Student: The target is a DUF5329 family protein from Desulfogranum marinum.

Target sequence: MHYAIAALVVCQTVLFSHVCRADEQEIQYLLTTLSTSECTFSRNGKQYQAAEAFSHLQKKYSHVKKRIHTTEDFIEKVATKSSLSGKKYEVNCTETTRPAGKWLYEILSDYRKKGQ

Starting minibinder: MSEEEEERREREIREFLEKSGLSAIQPPEEIWIIVDEILEEEFSEEELEEIVKKRYGVSPEKYLEFIRLVRSFKRR

Here is the predicted structure of the unmutated complex.
């Protein structure tokens, strides 16, 4: 736990000054938006609060970060479905349930429009 | 879980992956995600067997041994 936090800080500083900066900013925006949402998240038949879903996705991302080069890669490889079961993650907001991947692509699209 | 127990768990899993050849077929990073999912989520043995057969072939004995090894670390 402590090593992962320290490693992320050092990596972000280096990556912040290099070519992957825009995609890393987008990925962090998606994770932050998820973590601060008033939604619950379903995976493998169980529901989780936003903080728990954030923790899960961040841990999953840490394992494959070297292979994730685009925000789309993050969504498809980390945030869309269980690696073990292949079952799609879902997000539950107020009265709607949607595939988490589709939800994140919409957030990404809105983010990119604001940066234009 | 103590650091010694986590280190022993990691060593046992790594040794199995090297001996079985599973890491040559699937990237080690993805295998460690699967380990975390098994440890953090509630799956029955029957659920895991069905997942393995569906996702990893009809008779993937090495994957089933792997799943059972990882599952053995859940509070046991």
């Amino acid at each position: 736990m402590h090593y992962a936090i320290a490693a992320l800080v050092v990596c972000q500083t280096v990556l912040f000054s290099h070519v992957c900066r825009a995609d890393e900013q987008e990925i962090q925006y998606l994770l932050t938006t998820l973590s601060t949402s008033e939604c619950t998240f379903s995976r493998n038949g169980k529901q989780y609060q936003a903080a728990e879903a954030f923790s899960h996705l961040q841990k999953k991302y840490s394992h494959v970060k070297k292979r994730i080069h685009t925000t789309e890669d993050f969504i498809e490889k980390v945030a869309t479905k269980s690696s073990l079961s292949g079952k799609k993650y879902e997000v539950n907001c107020t009265e709607t349930t949607r595939p988490a991947g589709k939800w994140l692509y919409e957030i990404l699209s809105d983010y990119r429009k604001k940066g234009q | 879980m103590s650091e010694e127990e986590e280190e022993r768990r990691e060593r046992e899993i790594r040794e199995f992956l090297e001996k079985s050849g599973l890491s040559a077929i699937q990237p080690p990073e993805e295998i460690w995600i699967i380990v975390d999912e098994i440890l953090e989520e509630e799956f029955s043995e029957e659920e895991l067997e069905e997942i393995v057969k569906k996702r990893y072939g009809v008779s993937p004995e090495k994957y089933l041994e792997f799943i059972r090894l990882v599952r053995s670390f859940k509070r046991r």

Tutor: All the structures and binding outcomes here are computed by a model rather than measured.

Student: Which way do the binder swaps D36→Q and E37→L shift affinity?

Tutor: Sharply downward, in the prediction. Both sit in helix 2. D36 forms a salt bridge with target K59 and hydrogen-bonds to H63. E37 pairs with target K60 and hydrogen-bonds to S82 and the backbone of S83 and L84. The variant has no reliable pose, plausibly because both charges go and leucine's side chain cannot hydrogen-bond.

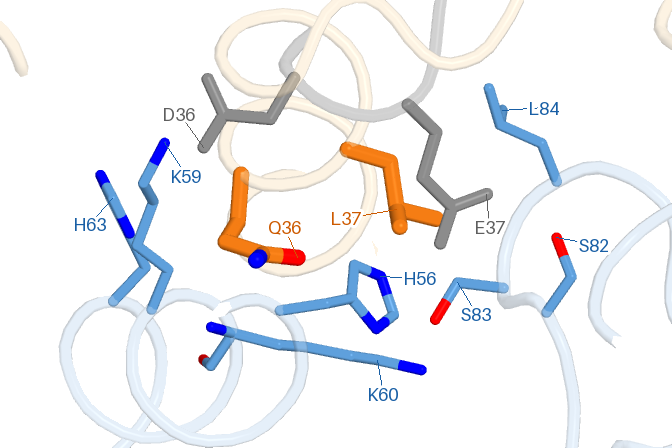
Binder swaps E37→L and D36→Q near target K59, K60, H63 and S82–L84, with old side chains gray, new ones orange and target residues blue. The close-ups each come from a single predicted structure, whose polar contacts are dashed; a bond that most other predictions lack is treated as absent in the text.

Student: Are E37→T, L48→V and R55→Y likely to hurt?

Tutor: Yes, badly; the model cannot settle on a pose. In helix 3, L48 only grazes target L84, while R55 hydrogen-bonds to the target's S83 backbone. Threonine is probably too short to replace E37, though the blame may be shared.

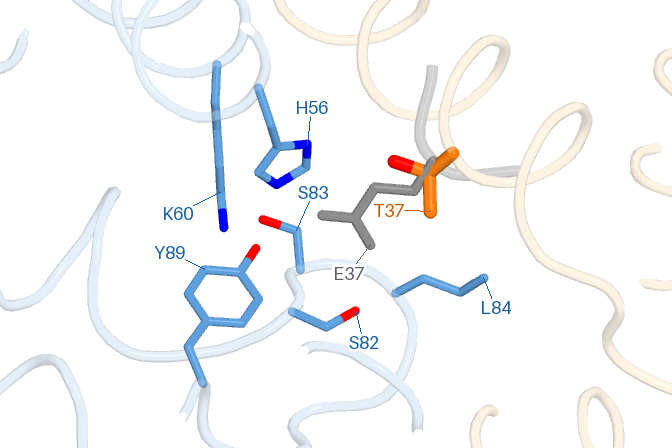
E37→T near target K60 and S82–L84, with the variant laid onto the parent's pose.

Student: E29→D, I33→E and E37→W: gain, loss or wash?

Tutor: A large predicted loss, with no dependable pose. In helix 2, E29 pairs with target R67, and I33 rests against target K60, H63 and S83. Charging that hydrophobic contact and crowding E37's polar site could both hurt.

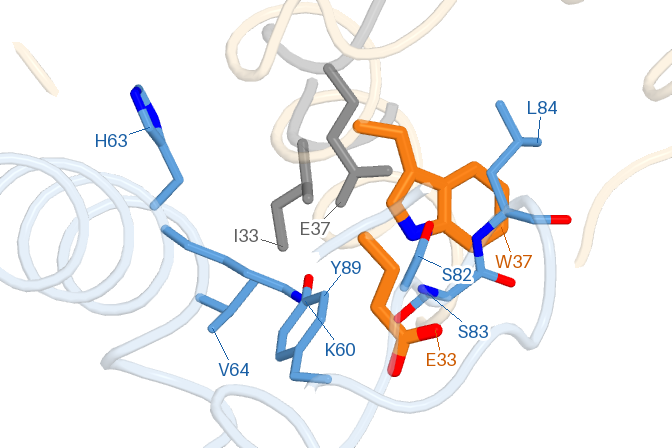
E37→W and I33→E near target K60, H63 and S82–L84.

Student: Would E37→S with F43→Q mature affinity?

Tutor: No, predicted affinity erodes greatly, and the placement is uncertain. Serine lacks E37's reach and charge, while glutamine replaces a loop aromatic that lies against target N44 and L84. Either could matter.

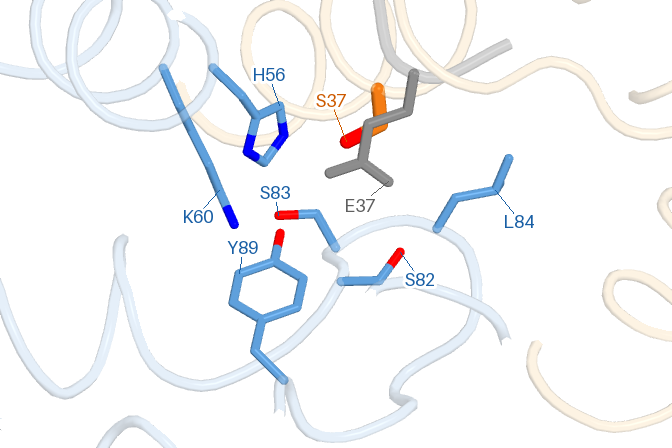
E37→S near target H56, K60 and S82–L84.

Student: Do E29→L and R55→H improve or worsen binding?

Tutor: They worsen it in the model. L29 still touches target R67 but loses the salt bridge and the contact with V64. H55 hydrogen-bonds to the target backbone at S85 instead of S83. The lost charge pair is one plausible cause.

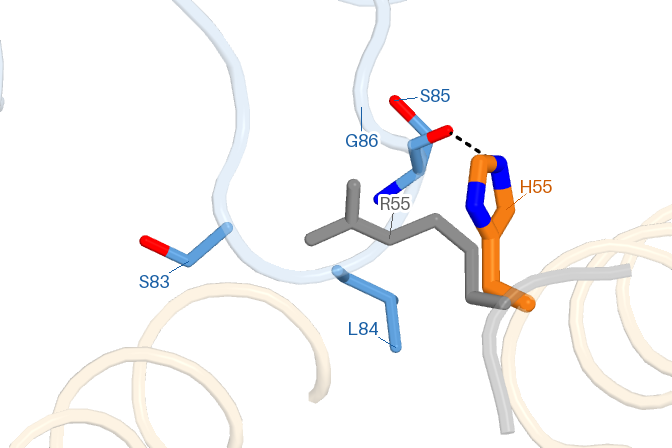
R55→H near target S83–G86.

Student: Where do I38→Q, E41→I and E42→D send affinity?

Tutor: Far down, by prediction, with no trustworthy pose. I38 and E42 only brush the target, but E41, in the loop after helix 2, pairs with target R43 and hydrogen-bonds to N44. Isoleucine can do neither, making it the likeliest culprit.

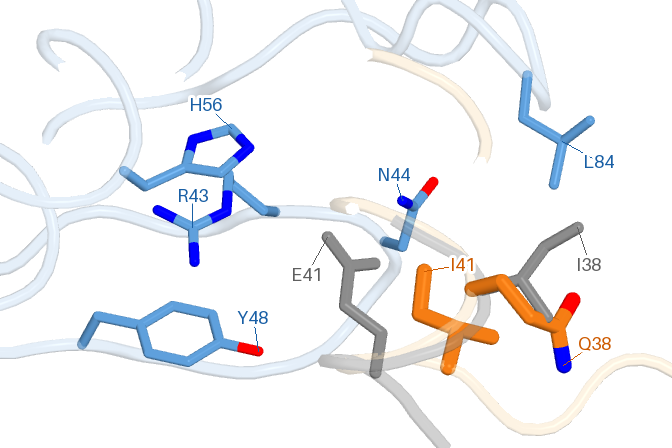
E41→I and I38→Q near target R43, N44 and L84.

Student: Is I67→L likely to harm the interaction?

Tutor: No, it should help greatly, and this variant becomes the parent. In helix 4, isoleucine hardly reaches target L84, whereas leucine sits against it. Binder I38 now meets L84 too, and R55 reaches target G86. Snugger hydrophobic packing seems to outweigh the loss of the D36 and E37 salt bridges.

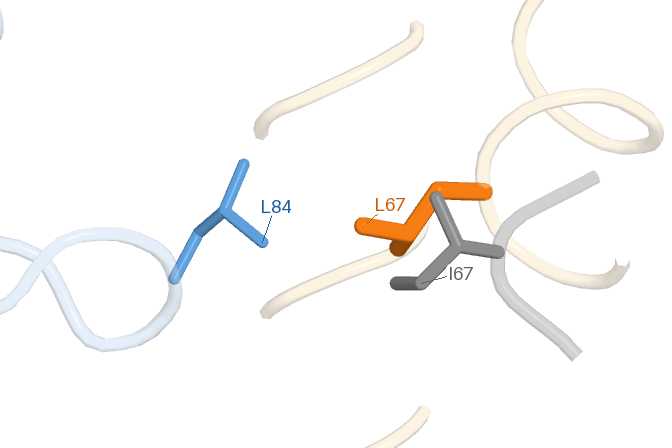
I67→L beside target L84.

Student: Is I33→H with E37→N and E40→T a gain, loss or wash?

Tutor: A heavy computed loss, and the binder shifts. H33 leaves target K60, H63 and S83 for K77. T40, in helix 2, gives up E40's salt bridges with target R43 and K59. N37 still hydrogen-bonds to target S82, but that apparently cannot hold the original arrangement.

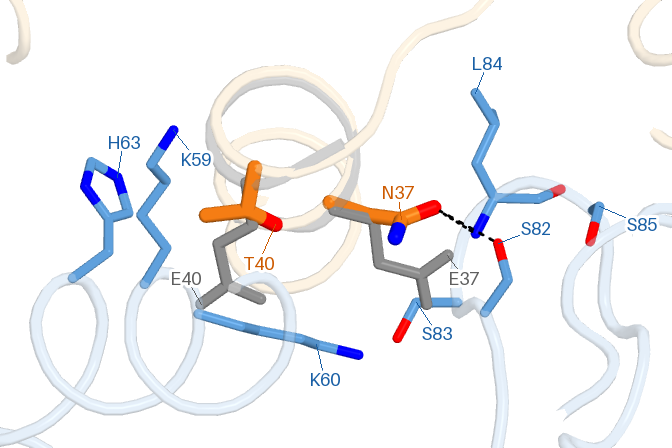
E37→N and E40→T near target K59, K60, H63 and S82–L84, with the old binder laid onto the new pose.

Student: Do E37→K and E41→D count as affinity maturation?

Tutor: No, modelled affinity falls steeply and no convincing pose emerges. Lysine cannot accept the hydrogen bonds E37 takes from the target's S82 region, and the shorter D41 may struggle to reach target R43.

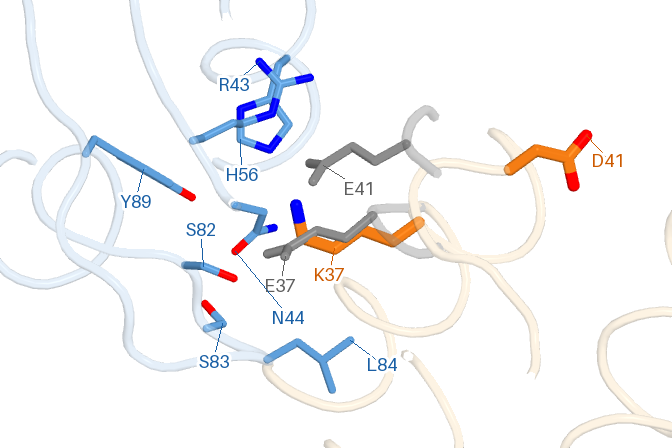
E37→K and E41→D near target R43, N44 and S82–L84.

Student: Is binding better or worse with P27→Q, E40→D and E42→D?

Tutor: Worse, the model says. Loop residue Q27 just skims target R67. D40 keeps the bridge to target K59 but loses R43 and H56, and D42 loses a backbone hydrogen bond to target K46. Binder R55 and Y56 also lose bonds to the target backbone. No single swap can be blamed.

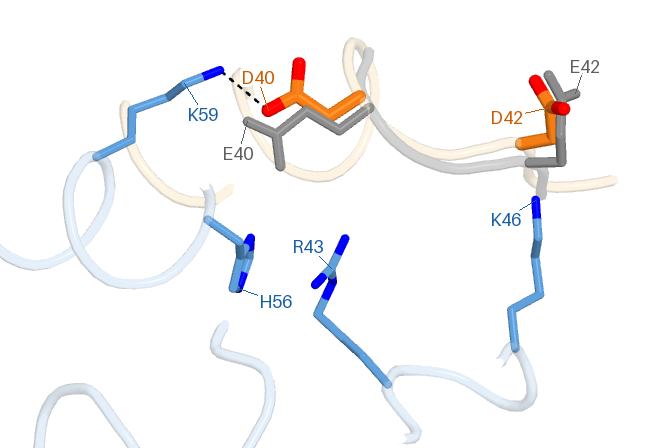
E40→D and E42→D near target R43, K46, H56 and K59.

Student: Which direction do E41→R and R55→N take affinity?

Tutor: Downward, as predicted. R41 hydrogen-bonds to the target's N44 backbone, but its positive charge cannot pair with R43. N55 keeps a bond to the target's L84 backbone yet loses S85 and G86, probably for lack of length.

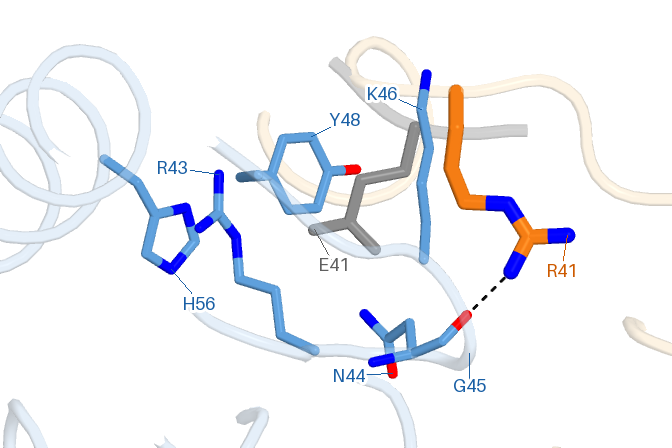
E41→R near target R43, N44 and K46.

Student: Should I expect I33→V, E42→D and G57→P to hurt?

Tutor: No, they are predicted to help, giving a new parent. V33 keeps isoleucine's contacts with target K60, H63 and S83. D42 trades a backbone hydrogen bond for a salt bridge with target K46. P57 has no lasting target contact but may stiffen its loop. The bridge could contribute, although E42→D also appears in two variants that fare worse.

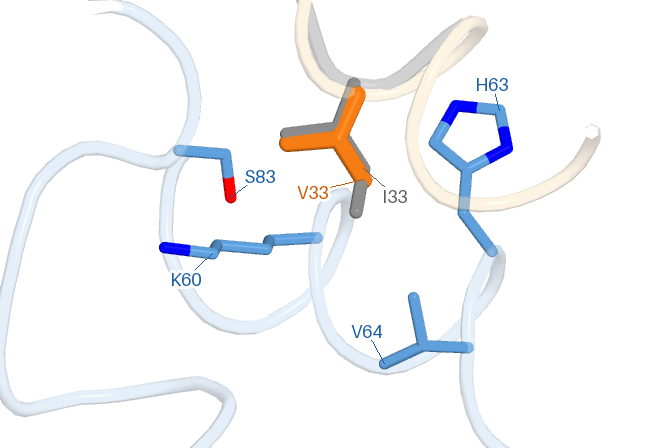
I33→V near target K60, H63 and S83.

Student: Gain, loss or wash for I34→M, E45→D and V58→E?

Tutor: A large loss in the prediction. In helix 2, I34 touches target S83 and L84; M34 keeps only L84. Positions 45 and 58 make no stable target contact, so any effect there is presumably indirect. Binder Y56 also loses both its hydrogen bonds to the target backbone.

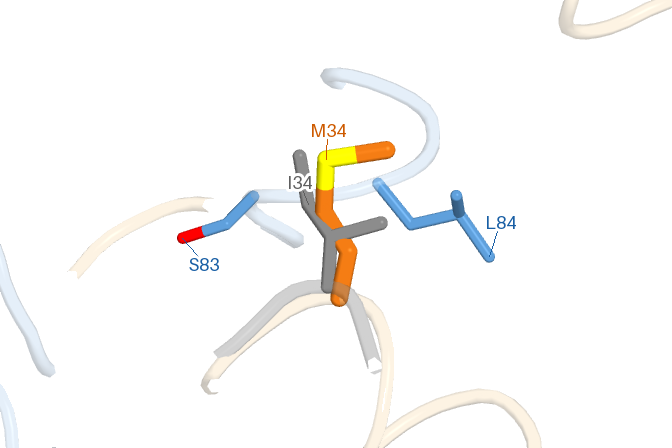
I34→M beside target S83 and L84.

Student: Would E40→W and Y56→W be affinity-maturing?

Tutor: No, expected affinity declines. W40 lies against target S55 and H56 but forfeits the K59 salt bridge. W56, in the loop after helix 3, touches target L84 without tyrosine's hydrogen bonds to the S83 and L84 backbone. Bulk seems a poor substitute for these polar links.

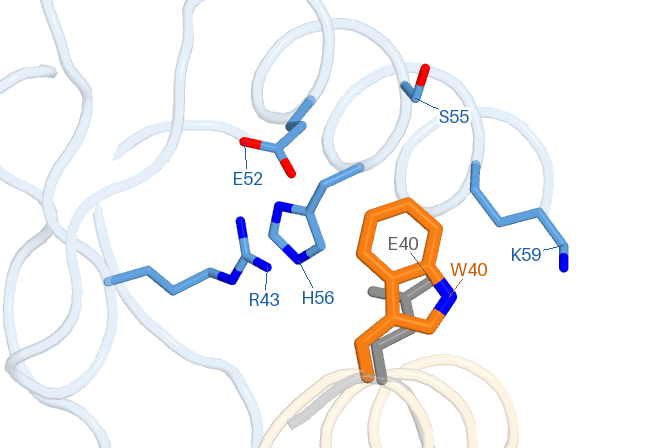
E40→W near target S55, H56 and K59.

Student: Do E41→T and I51→W strengthen or weaken binding?

Tutor: They weaken it greatly in the model. T41 finds target K46 and Y48 but abandons R43 and N44. In helix 3, W51 keeps isoleucine's contacts with target L84 and S85 and adds N44. That apparently cannot replace the salt bridge, and the large ring may itself fit poorly.

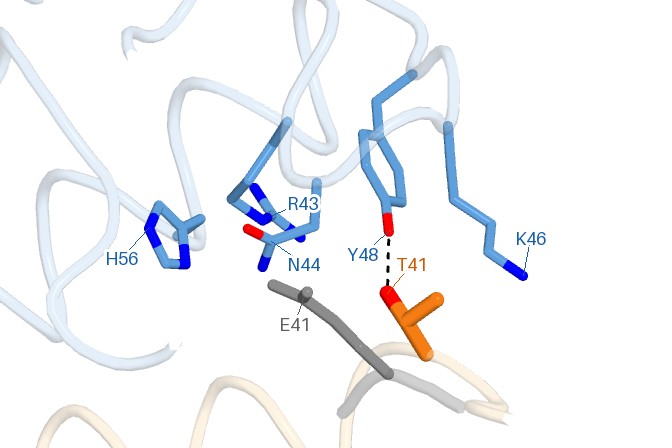
E41→T near target R43, N44, K46 and Y48.

Student: How does affinity move with E29→R, D42→E and R55→L?

Tutor: It likely drops. R29 puts a positive charge beside target R67, replacing attraction with repulsion. E42 loses the bridge to target K46, and L55 still touches target S85 but no longer hydrogen-bonds to the L84 backbone. Each could cost something.

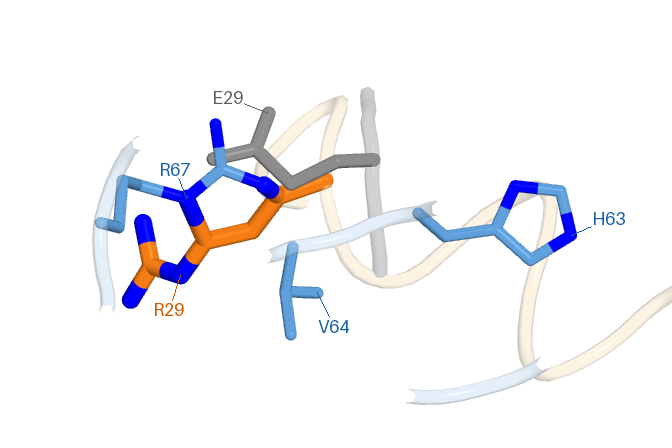
E29→R near target H63, V64 and R67.

Student: Are W32→M, I34→M and R71→L likely to do damage?

Tutor: Yes, predicted binding suffers. In helix 2, M32 still meets target H63, and M34 still meets S83 and L84. Position 71 has no consistent target contact either way. These contacts explain little, though binder E37 and Y56 lose hydrogen bonds to the target backbone.

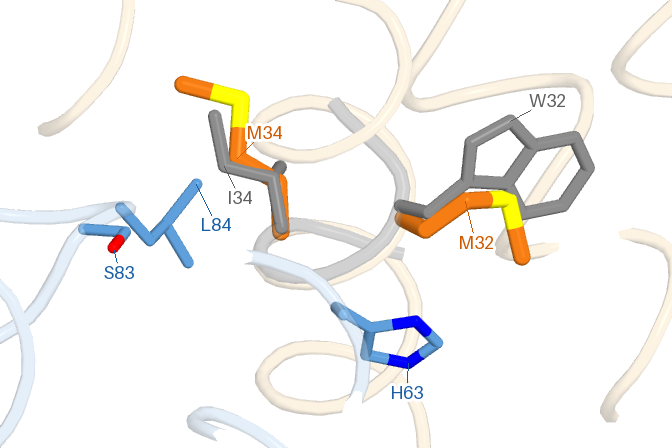
I34→M and W32→M near target H63, S83 and L84.

Student: E12→V and E40→D: gain, loss or wash?

Tutor: A predicted gain, so this becomes the parent. Position 12, in helix 1, has no regular target contact before or after. D40 keeps the salt bridge to target K59 and drops the hydrogen bond to H56. The contacts don't explain the gain, and E40→D fares worse in its earlier combination, so neither swap earns sole credit.

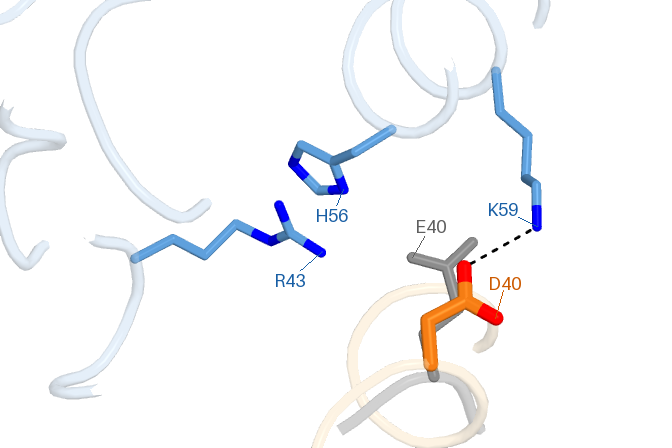
E40→D near target R43, H56 and K59.

Student: Would E29→S, I38→W and Y56→E mature affinity?

Tutor: No, computed affinity erodes severely. S29 has just a hydrogen bond to target R67 in place of a salt bridge. W38 still touches target L84, but E56 loses tyrosine's packing and hydrogen bonds there, and binder R55 loses contacts too. Both ends of the interface seem to loosen.

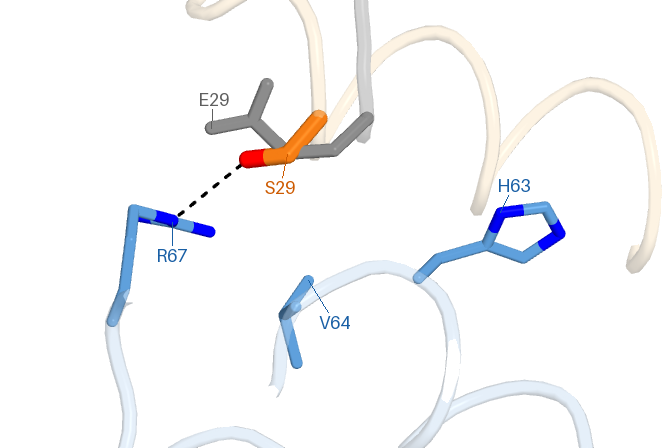
E29→S near target H63, V64 and R67.

Student: Which design comes out best overall?

Tutor: The one carrying E12→V, I33→V, E40→D, E42→D, G57→P and I67→L. Its predicted binding is far better than the starting design's, with a confidently modelled interface.

Final sequence: MSEEEEERRERVIREFLEKSGLSAIQPPEEIWVIVDEILDEDFSEEELEEIVKKRYPVSPEKYLEFLRLVRSFKRR

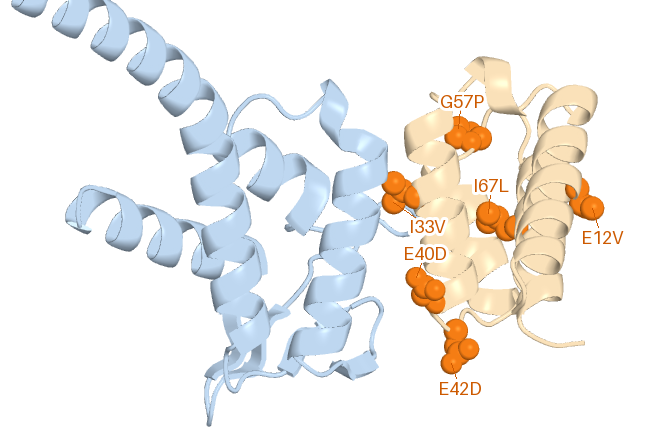
The whole final complex, with the target pale blue, the binder pale orange and side chains that differ from the start as orange spheres.

Student: What does this target want from a binder?

Tutor: The predictions favor hydrophobic side chains around target L84: binder I34, I38, F43, I51 and L67. Only leucine at 67 is tested by itself, so it has the firmest support. The target's S82–L84 stretch also takes hydrogen bonds from binder E37, R55 and Y56. Every variant replacing one of those three fares worse, though always alongside other swaps.

The target's basic residues favor acidic partners: binder E29 for R67, E41 for R43, an acid at 40 for K59, and D42 for K46. Beside target H63, the favored design has aromatic W32, hydrogen-bonding D36 and a compact hydrophobe at 33.

The predictions argue against replacing E37, removing or reversing the charge at 29 or 41, putting polar residues at 33, and adding tryptophan in place of side chains that already fit.